The surface covered by this nanobody is a largely hydrophobic helix face, flanked by charged side chains and a neighboring strand. It belongs to an H3 lysine-79 specific histone-lysine N-methyltransferase from a viral metagenome.

Target sequence: MSTRKVRISRKKTLKFNKLYNGLSGFGLGHSDGEHNITYGELKDESLPILYEVFSRYAPLSNIIGSYRNFYDLGSGVGKVVLGLTALNSSLKGIGIEVVSERVQQANTALQRVRDSSLKQRIEFLCLSFLDDSIHYGKACWLFISNLCFTEDVKQKLTEKLERELNAGAVIVCSKALNSDKFEQVNYITLPMSWSDESKVYVYKKI

Starting nanobody: QVQLQESGGGLVQPGGSLRLSCAASGTTDSFYAMGWYRQAPGKERELVASIYPRVGNKYAESVEGRFTISRDNVKNTLYLQMNSLKPEDTAMYYCRDYLSPSWGQGTQVTVSS

Predicted structure:
Amino acid sequence: MSTRKVRISRKKTLKFNKLYNGLSGFGLGHSDGEHNITYGELKDESLPILYEVFSRYAPLSNIIGSYRNFYDLGSGVGKVVLGLTALNSSLKGIGIEVVSERVQQANTALQRVRDSSLKQRIEFLCLSFLDDSIHYGKACWLFISNLCFTEDVKQKLTEKLERELNAGAVIVCSKALNSDKFEQVNYITLPMSWSDESKVYVYKKI
Amino acid sequence: QVQLQESGGGLVQPGGSLRLSCAASGTTDSFYAMGWYRQAPGKERELVASIYPRVGNKYAESVEGRFTISRDNVKNTLYLQMNSLKPEDTAMYYCRDYLSPSWGQGTQVTVSS
């Protein structure tokens, strides 16, 4: 007897080349940007990996639906928010980005999504992730590309996440967090535009 | 630490079939998300197929319809069934565990008349 395989509908797979046609949110990307997602972005094949990592350490079945918020801190043109939120209909995806042109491109790409349910579950905020109007109390999954943060920004963000995250929330980030409120549960590699083995840390809020 | 051991490579004629195996030992996390990669001489390692528990299977365009990724959770073994093999499929094949930084040592597949 055949065993059943998990099948993914092609309608649930986003076509980033169509969503981002005519958009150039990252530098002109001549040598390393045009071939792949710009520097510091995940390759498309890394999105399922990131989804499985979050699911392993903060399974959505253990989280009340109104708390199933995914945050991307420094979300750029929104590919991670779009790609990850599309993989599970119970997720809400929130991208936070200070560069207004990047947020405009993220919103343009979002408007090109045909799935109205997916559009309704995604929001891009053009402000600092340290802004007092943002509260992470419903976050279960956070992705943070913190390679270029100053020490002051890193410290303030760590303190805000310590206060606001519920126990069990999972963070995937590019640099180690310095806090005894976060347990490092893994250290893995993700394919990035420049390397198949870029390192990321996986933390769980205590 | 996850340890990965590939097997099942060999020499095969064009149009033939092989089944690669990747036996995993170590933590239970090693069977959540895995993939097969290949590297031909002088080329970069490329993704061939991935299996994700929640997302499902993904394939490179060059192998879709010919290769099938699967796993046996009881035996802790990942498989790659390769049918209708072509000379351009010649490469060292590696398995990878995405939830750890583990690669196998590889198994050689050579498709030649």

Each chain is numbered sequentially, without an antibody scheme. Initially, the binder's CDR loops cover the target helix from Pro48 to Arg56, and CDR3 also reaches the strand at Asn186 and Thr189. All structures and changes in binding here come from prediction, not measurement.

## Round 1: Tyr59 and Ser100

Binder Tyr59 grazes target Lys5, and binder Ser100 grazes target Ile188. If we change tyrosine 59 to tryptophan and serine 100 to aspartate, does predicted binding go down?

Yes, it drops, so the starting design remains the current lead. Tryptophan only brushes the target, and aspartate finds no stable partner. The binder shifts and its Arg96 loses hydrogen bonds to target Thr189, which may contribute.

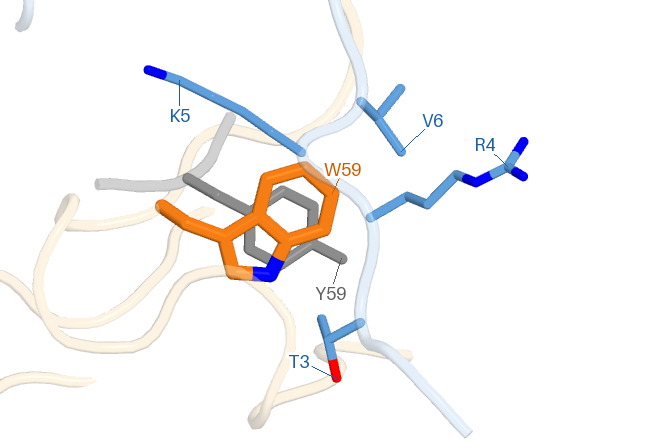
Tyrosine 59 (gray) to tryptophan (orange), with target Thr3, Lys5 and Val6 in blue. Dashes in these pictures mark polar contacts in a single prediction; the description keeps to bonds found in a majority of the models.

## Round 2: Lys58

In CDR2, Lys58 just reaches target Thr13. Does changing lysine 58 to glutamine make the binder less effective?

No, it is predicted to be about equally effective, and the lead stands. The pose shifts, glutamine rests against target Ile8, and binder Tyr32 hydrogen-bonds to target Glu52, all without evident benefit.

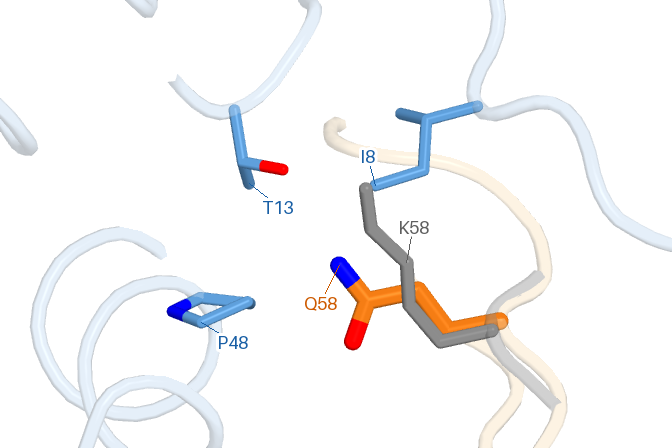
Lysine 58 to glutamine, with target Ile8, Thr13 and Pro48.

## Round 3: Tyr52

CDR2's Tyr52 lies against target Pro48, Ile49 and Glu52. How does changing tyrosine 52 to phenylalanine alter the interaction?

The predicted interaction is enhanced, making this the current lead. The ring keeps the same partners, suggesting that this largely nonpolar patch suits it better without a hydroxyl, which is costly to remove from water.

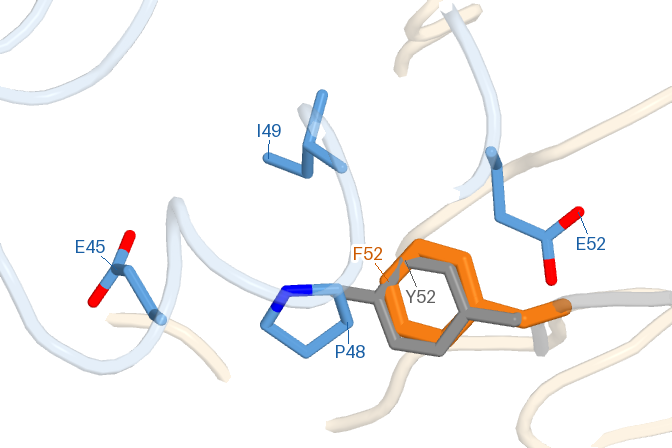
Tyrosine 52 to phenylalanine, with target Pro48, Ile49 and Glu52.

## Round 4: Asp29 and Tyr98

CDR1's Asp29 forms a salt bridge with target Arg56, while CDR3's Tyr98 covers target Ile49. If we change aspartate 29 to tryptophan and tyrosine 98 to valine, does modelled binding fall?

Yes, it falls, and neither is kept. The binder sits differently, with tryptophan lacking a lasting contact and valine skimming target Glu52. Losing either the charge pair or the ring could be responsible.

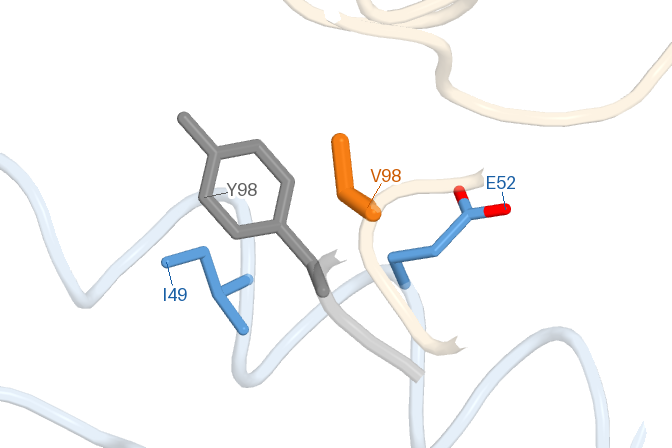
Tyrosine 98 to valine, with target Ile49 and Glu52.

## Round 5: Asn57 and Leu99

CDR2's Asn57 has no regular partner. CDR3's Leu99 leans on target Arg56 and makes a backbone hydrogen bond to target Asn186. Does changing asparagine 57 to serine and leucine 99 to aspartate leave the binder less effective?

Yes, far less effective in the prediction, so the lead stays. Serine grazes the target around Ser9, and aspartate pairs with target Arg56. However, the shifted binder loses its bonds to target Thr189 and Glu197. The new salt bridge apparently cannot repay those losses and the missing leucine.

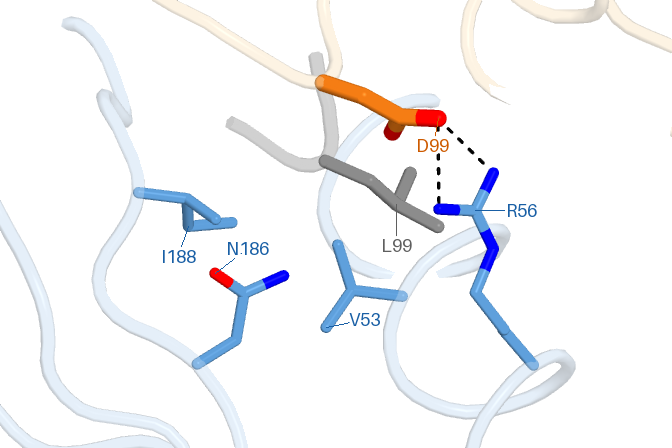
Leucine 99 to aspartate, with target Val53, Arg56 and Asn186.

## Round 6: Gly56

Gly56 in CDR2 lightly touches target Arg10. What does changing glycine 56 to tryptophan do to the interaction?

The computed interaction is greatly diminished, and glycine stays. Tryptophan meets target Ile8, but binder Leu47 leaves target Glu45, and binder Val55 loses its backbone bond to target Glu52. The added bulk probably unseats the loop.

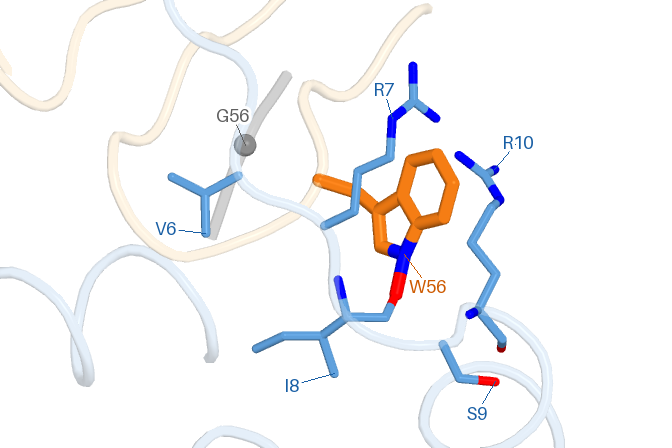
Glycine 56 to tryptophan, with target Val6 through Arg10.

## Round 7: Phe52

Binder Phe52 sits on target Pro48, Ile49 and Glu52. If we change phenylalanine 52 to histidine, does predicted binding go down?

Yes, it drops sharply, and the lead is unchanged. The variant cannot be placed reliably, so its contacts are unknown. A smaller, more polar ring plausibly suits this hydrophobic patch poorly.

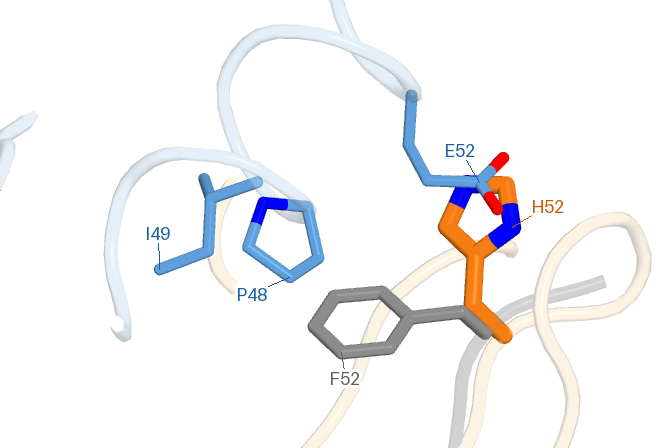
Phenylalanine 52 to histidine, overlaid on the earlier design's pose, with target Pro48, Ile49 and Glu52.

## Round 8: Ala33 and Tyr98

CDR1's Ala33 skims target Glu52, and binder Tyr98 rests on target Ile49. Does changing alanine 33 to histidine and tyrosine 98 to glycine render the binder less effective?

Yes, it is expected to be much less effective, and both are dropped. No dependable pose emerges. Crowding by histidine and loss of the tyrosine ring are possible causes that this pair cannot separate.

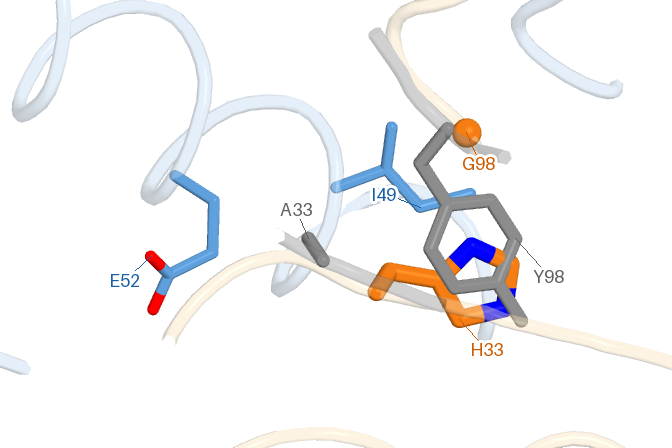
Tyrosine 98 to glycine and alanine 33 to histidine, with target Ile49 and Glu52.

## Round 9: Phe52 and Tyr98

Both binder rings contact target Ile49, with Phe52 also covering target Pro48 and Glu52. How does changing phenylalanine 52 to tryptophan and tyrosine 98 to phenylalanine affect the interaction?

The predicted interaction is much weaker, so the lead holds. The binder's placement is uncertain. Tryptophan may be too large here, although the other replacement could share the blame.

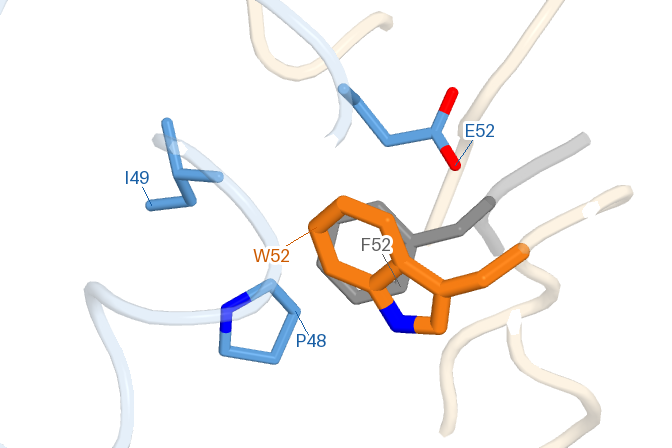
Phenylalanine 52 to tryptophan, with target Pro48, Ile49 and Glu52.

## Round 10: Tyr59 and Tyr98

Binder Tyr59 brushes target Lys5, while binder Tyr98 presses on target Ile49. If we change tyrosine 59 to glutamine and tyrosine 98 to phenylalanine, does computed binding decline?

Yes, it declines, and both tyrosines stay. In a shifted pose, glutamine has no stable contact, while phenylalanine still meets target Ile49. Either the ring at 59 or the hydroxyl at 98 may matter.

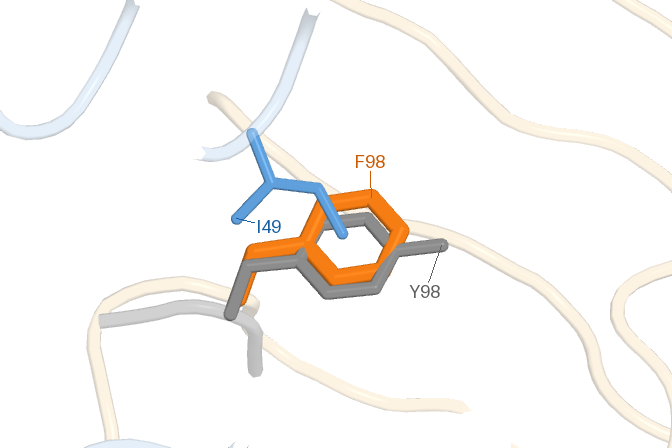
Tyrosine 98 to phenylalanine, with target Ile49.

## Round 11: Tyr98

Does changing only tyrosine 98 to isoleucine, where CDR3 meets target Ile49, make the binder less effective?

Yes, it is modelled as less effective and is set aside. Isoleucine still contacts target Ile49, but the binder adopts another pose. Hydrophobicity alone seems insufficient, and tyrosine's shape or hydroxyl may help orient the binder.

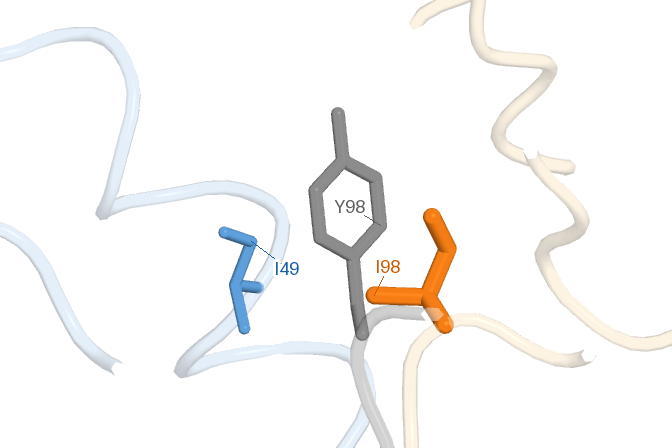
Tyrosine 98 to isoleucine, with target Ile49.

## Round 12: Val55 and Arg96

CDR2's Val55 nestles against target Pro48 and Tyr51, with a backbone hydrogen bond to target Glu52. CDR3's Arg96 hydrogen-bonds to target Thr189. How does changing valine 55 to isoleucine and arginine 96 to alanine alter the interaction?

The predicted interaction is diminished, and neither is retained. Isoleucine keeps the packing without the backbone bond, alanine loses touch with the target, and the shifted binder gives up its salt bridge to target Arg56. These polar losses probably contribute.

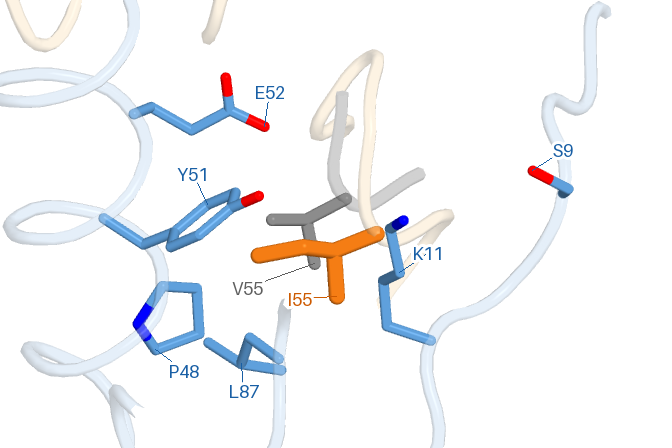
Valine 55 to isoleucine, with target Pro48, Tyr51 and Glu52.

## Round 13: Ile51 and Arg96

CDR2's Ile51 makes no lasting target contact, whereas binder Arg96 bonds to target Thr189. If we change isoleucine 51 to leucine and arginine 96 to lysine, does predicted binding go down?

No, it goes up, and both enter the current lead. Leucine remains off the interface, lysine only grazes target Thr189, and binder Trp103 gains a hydrogen bond to target Glu197. That bond may help, but the contacts do not fully explain the gain.

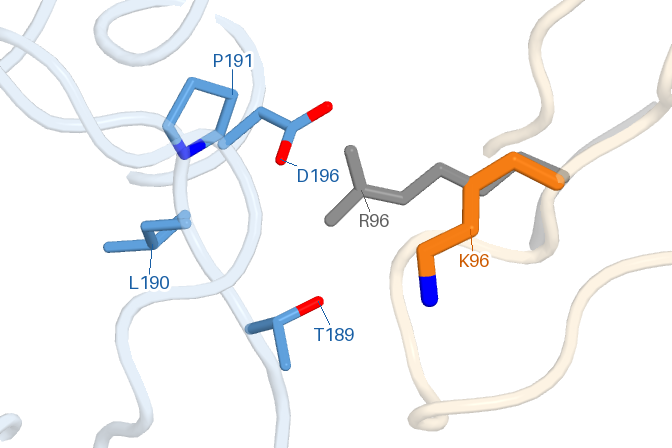
Arginine 96 to lysine, with target Thr189, Pro191 and Asp196.

## Round 14: Pro53 and Tyr59

In CDR2, Pro53 lies against target Glu52, and Tyr59 now rests on target Lys5. Does changing proline 53 to valine and tyrosine 59 to threonine leave the binder less effective?

Yes, it is predicted to be less effective, so the lead stands. Valine makes a backbone hydrogen bond to target Glu52, which also gains a salt bridge with binder Arg54. Losses seem to outweigh this: threonine has no steady partner, and binder Tyr32 and Leu47 release target Glu52 and Glu45, respectively.

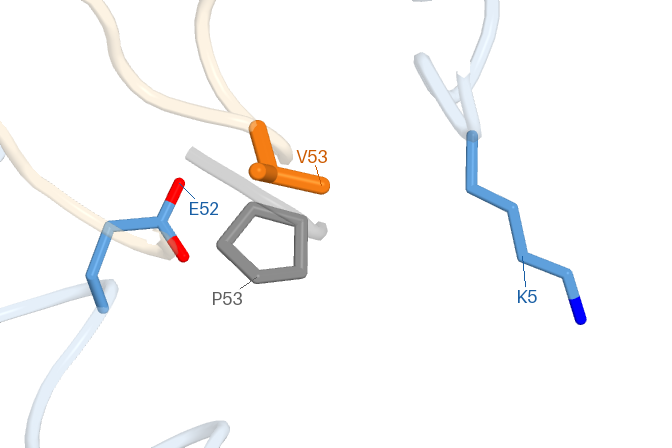
Proline 53 to valine, with target Lys5 and Glu52.

## Round 15: Lys58 and Pro101

Binder Lys58 now sits near target Arg10, another positive charge, and CDR3's Pro101 just reaches target Tyr187. What does changing lysine 58 to leucine and proline 101 to isoleucine do to the interaction?

The modelled interaction is enhanced, and both join the current lead. Leucine contacts target Val6, Ile8 and Glu45, while isoleucine contacts target Tyr187, Ile188 and Lys199. As the pose shifts, binder Ser100 pairs backbones with target Thr189, and binder Arg45 forms a salt bridge with target Asp196. Relieved repulsion and added packing probably help, though neither replacement can be credited alone.

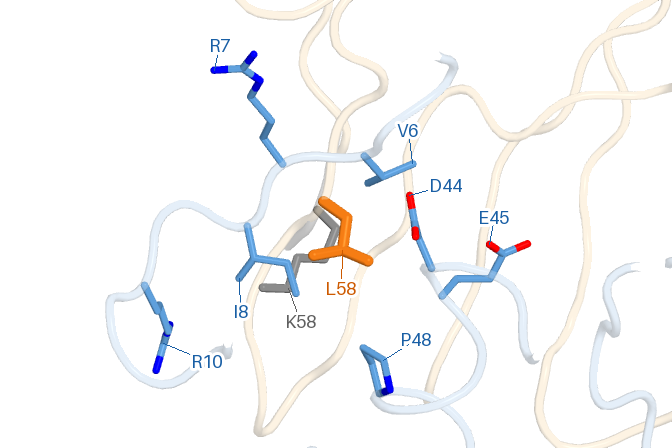
Lysine 58 to leucine, with target Val6, Ile8, Arg10 and Glu45.

## Round 16: Tyr98 and Ser100

Binder Tyr98 covers target Ile49, and binder Ser100 holds the backbone of target Thr189. If we change tyrosine 98 to lysine and serine 100 to arginine, does predicted binding fall?

Yes, steeply, and both are discarded. Lysine still meets target Ile49, but arginine loses the backbone bond and merely brushes target Ile188. Binder Tyr32 and Tyr37 also lose hydrogen bonds. Charges may be poorly tolerated beside these nonpolar target residues.

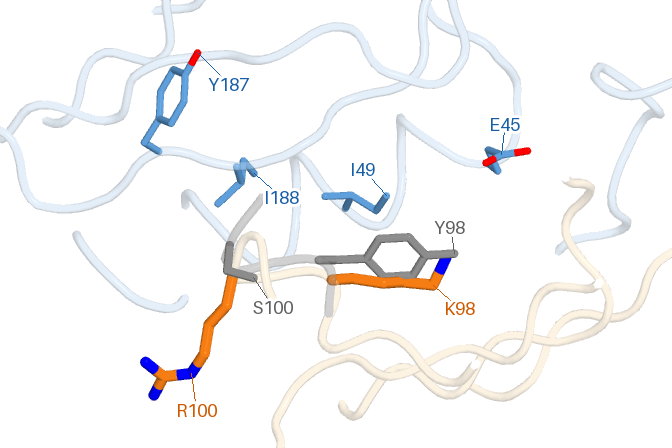
Tyrosine 98 to lysine and serine 100 to arginine, with target Ile49 and Ile188.

## What this target asks of a binder

The best design comes from round 15 and is predicted to bind far better than the start. It carries Leu51, Phe52, Leu58, Lys96 and Ile101.

Final sequence: QVQLQESGGGLVQPGGSLRLSCAASGTTDSFYAMGWYRQAPGKERELVASLFPRVGNLYAESVEGRFTISRDNVKNTLYLQMNSLKPEDTAMYYCKDYLSISWGQGTQVTVSS

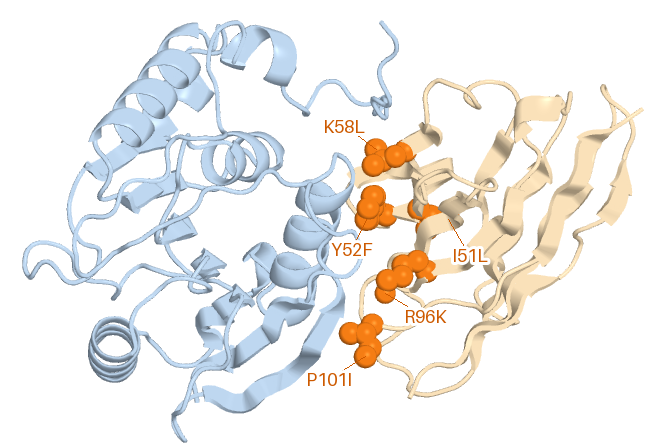
The final complex, with the target pale blue, the binder pale orange and side chains that differ from the start as orange spheres.

On the helix, the predictions favor binder Phe52 over target Pro48 and Ile49, and binder Tyr98 against the same isoleucine. Single replacements support both choices. Around them, target Glu52 takes hydrogen bonds from binder Tyr32 and the backbone of binder Arg54 and Val55, while binder Leu99 lies along target Arg56.

With less certainty about individual contributions, they favor aliphatic side chains at binder positions 58 and 101, facing target Ile8 and Tyr187, and lysine at 96 together with leucine at 51. Backbone bonds from binder Leu99 and Ser100 secure the strand, while framework Tyr37, Arg45 and Trp103 engage the target's acidic residues.

The predictions argue against a polar ring at binder position 52, great bulk at 56, replacing the tyrosine at 98, and adding charges at 98 through 100, although those charges were tried only alongside other replacements.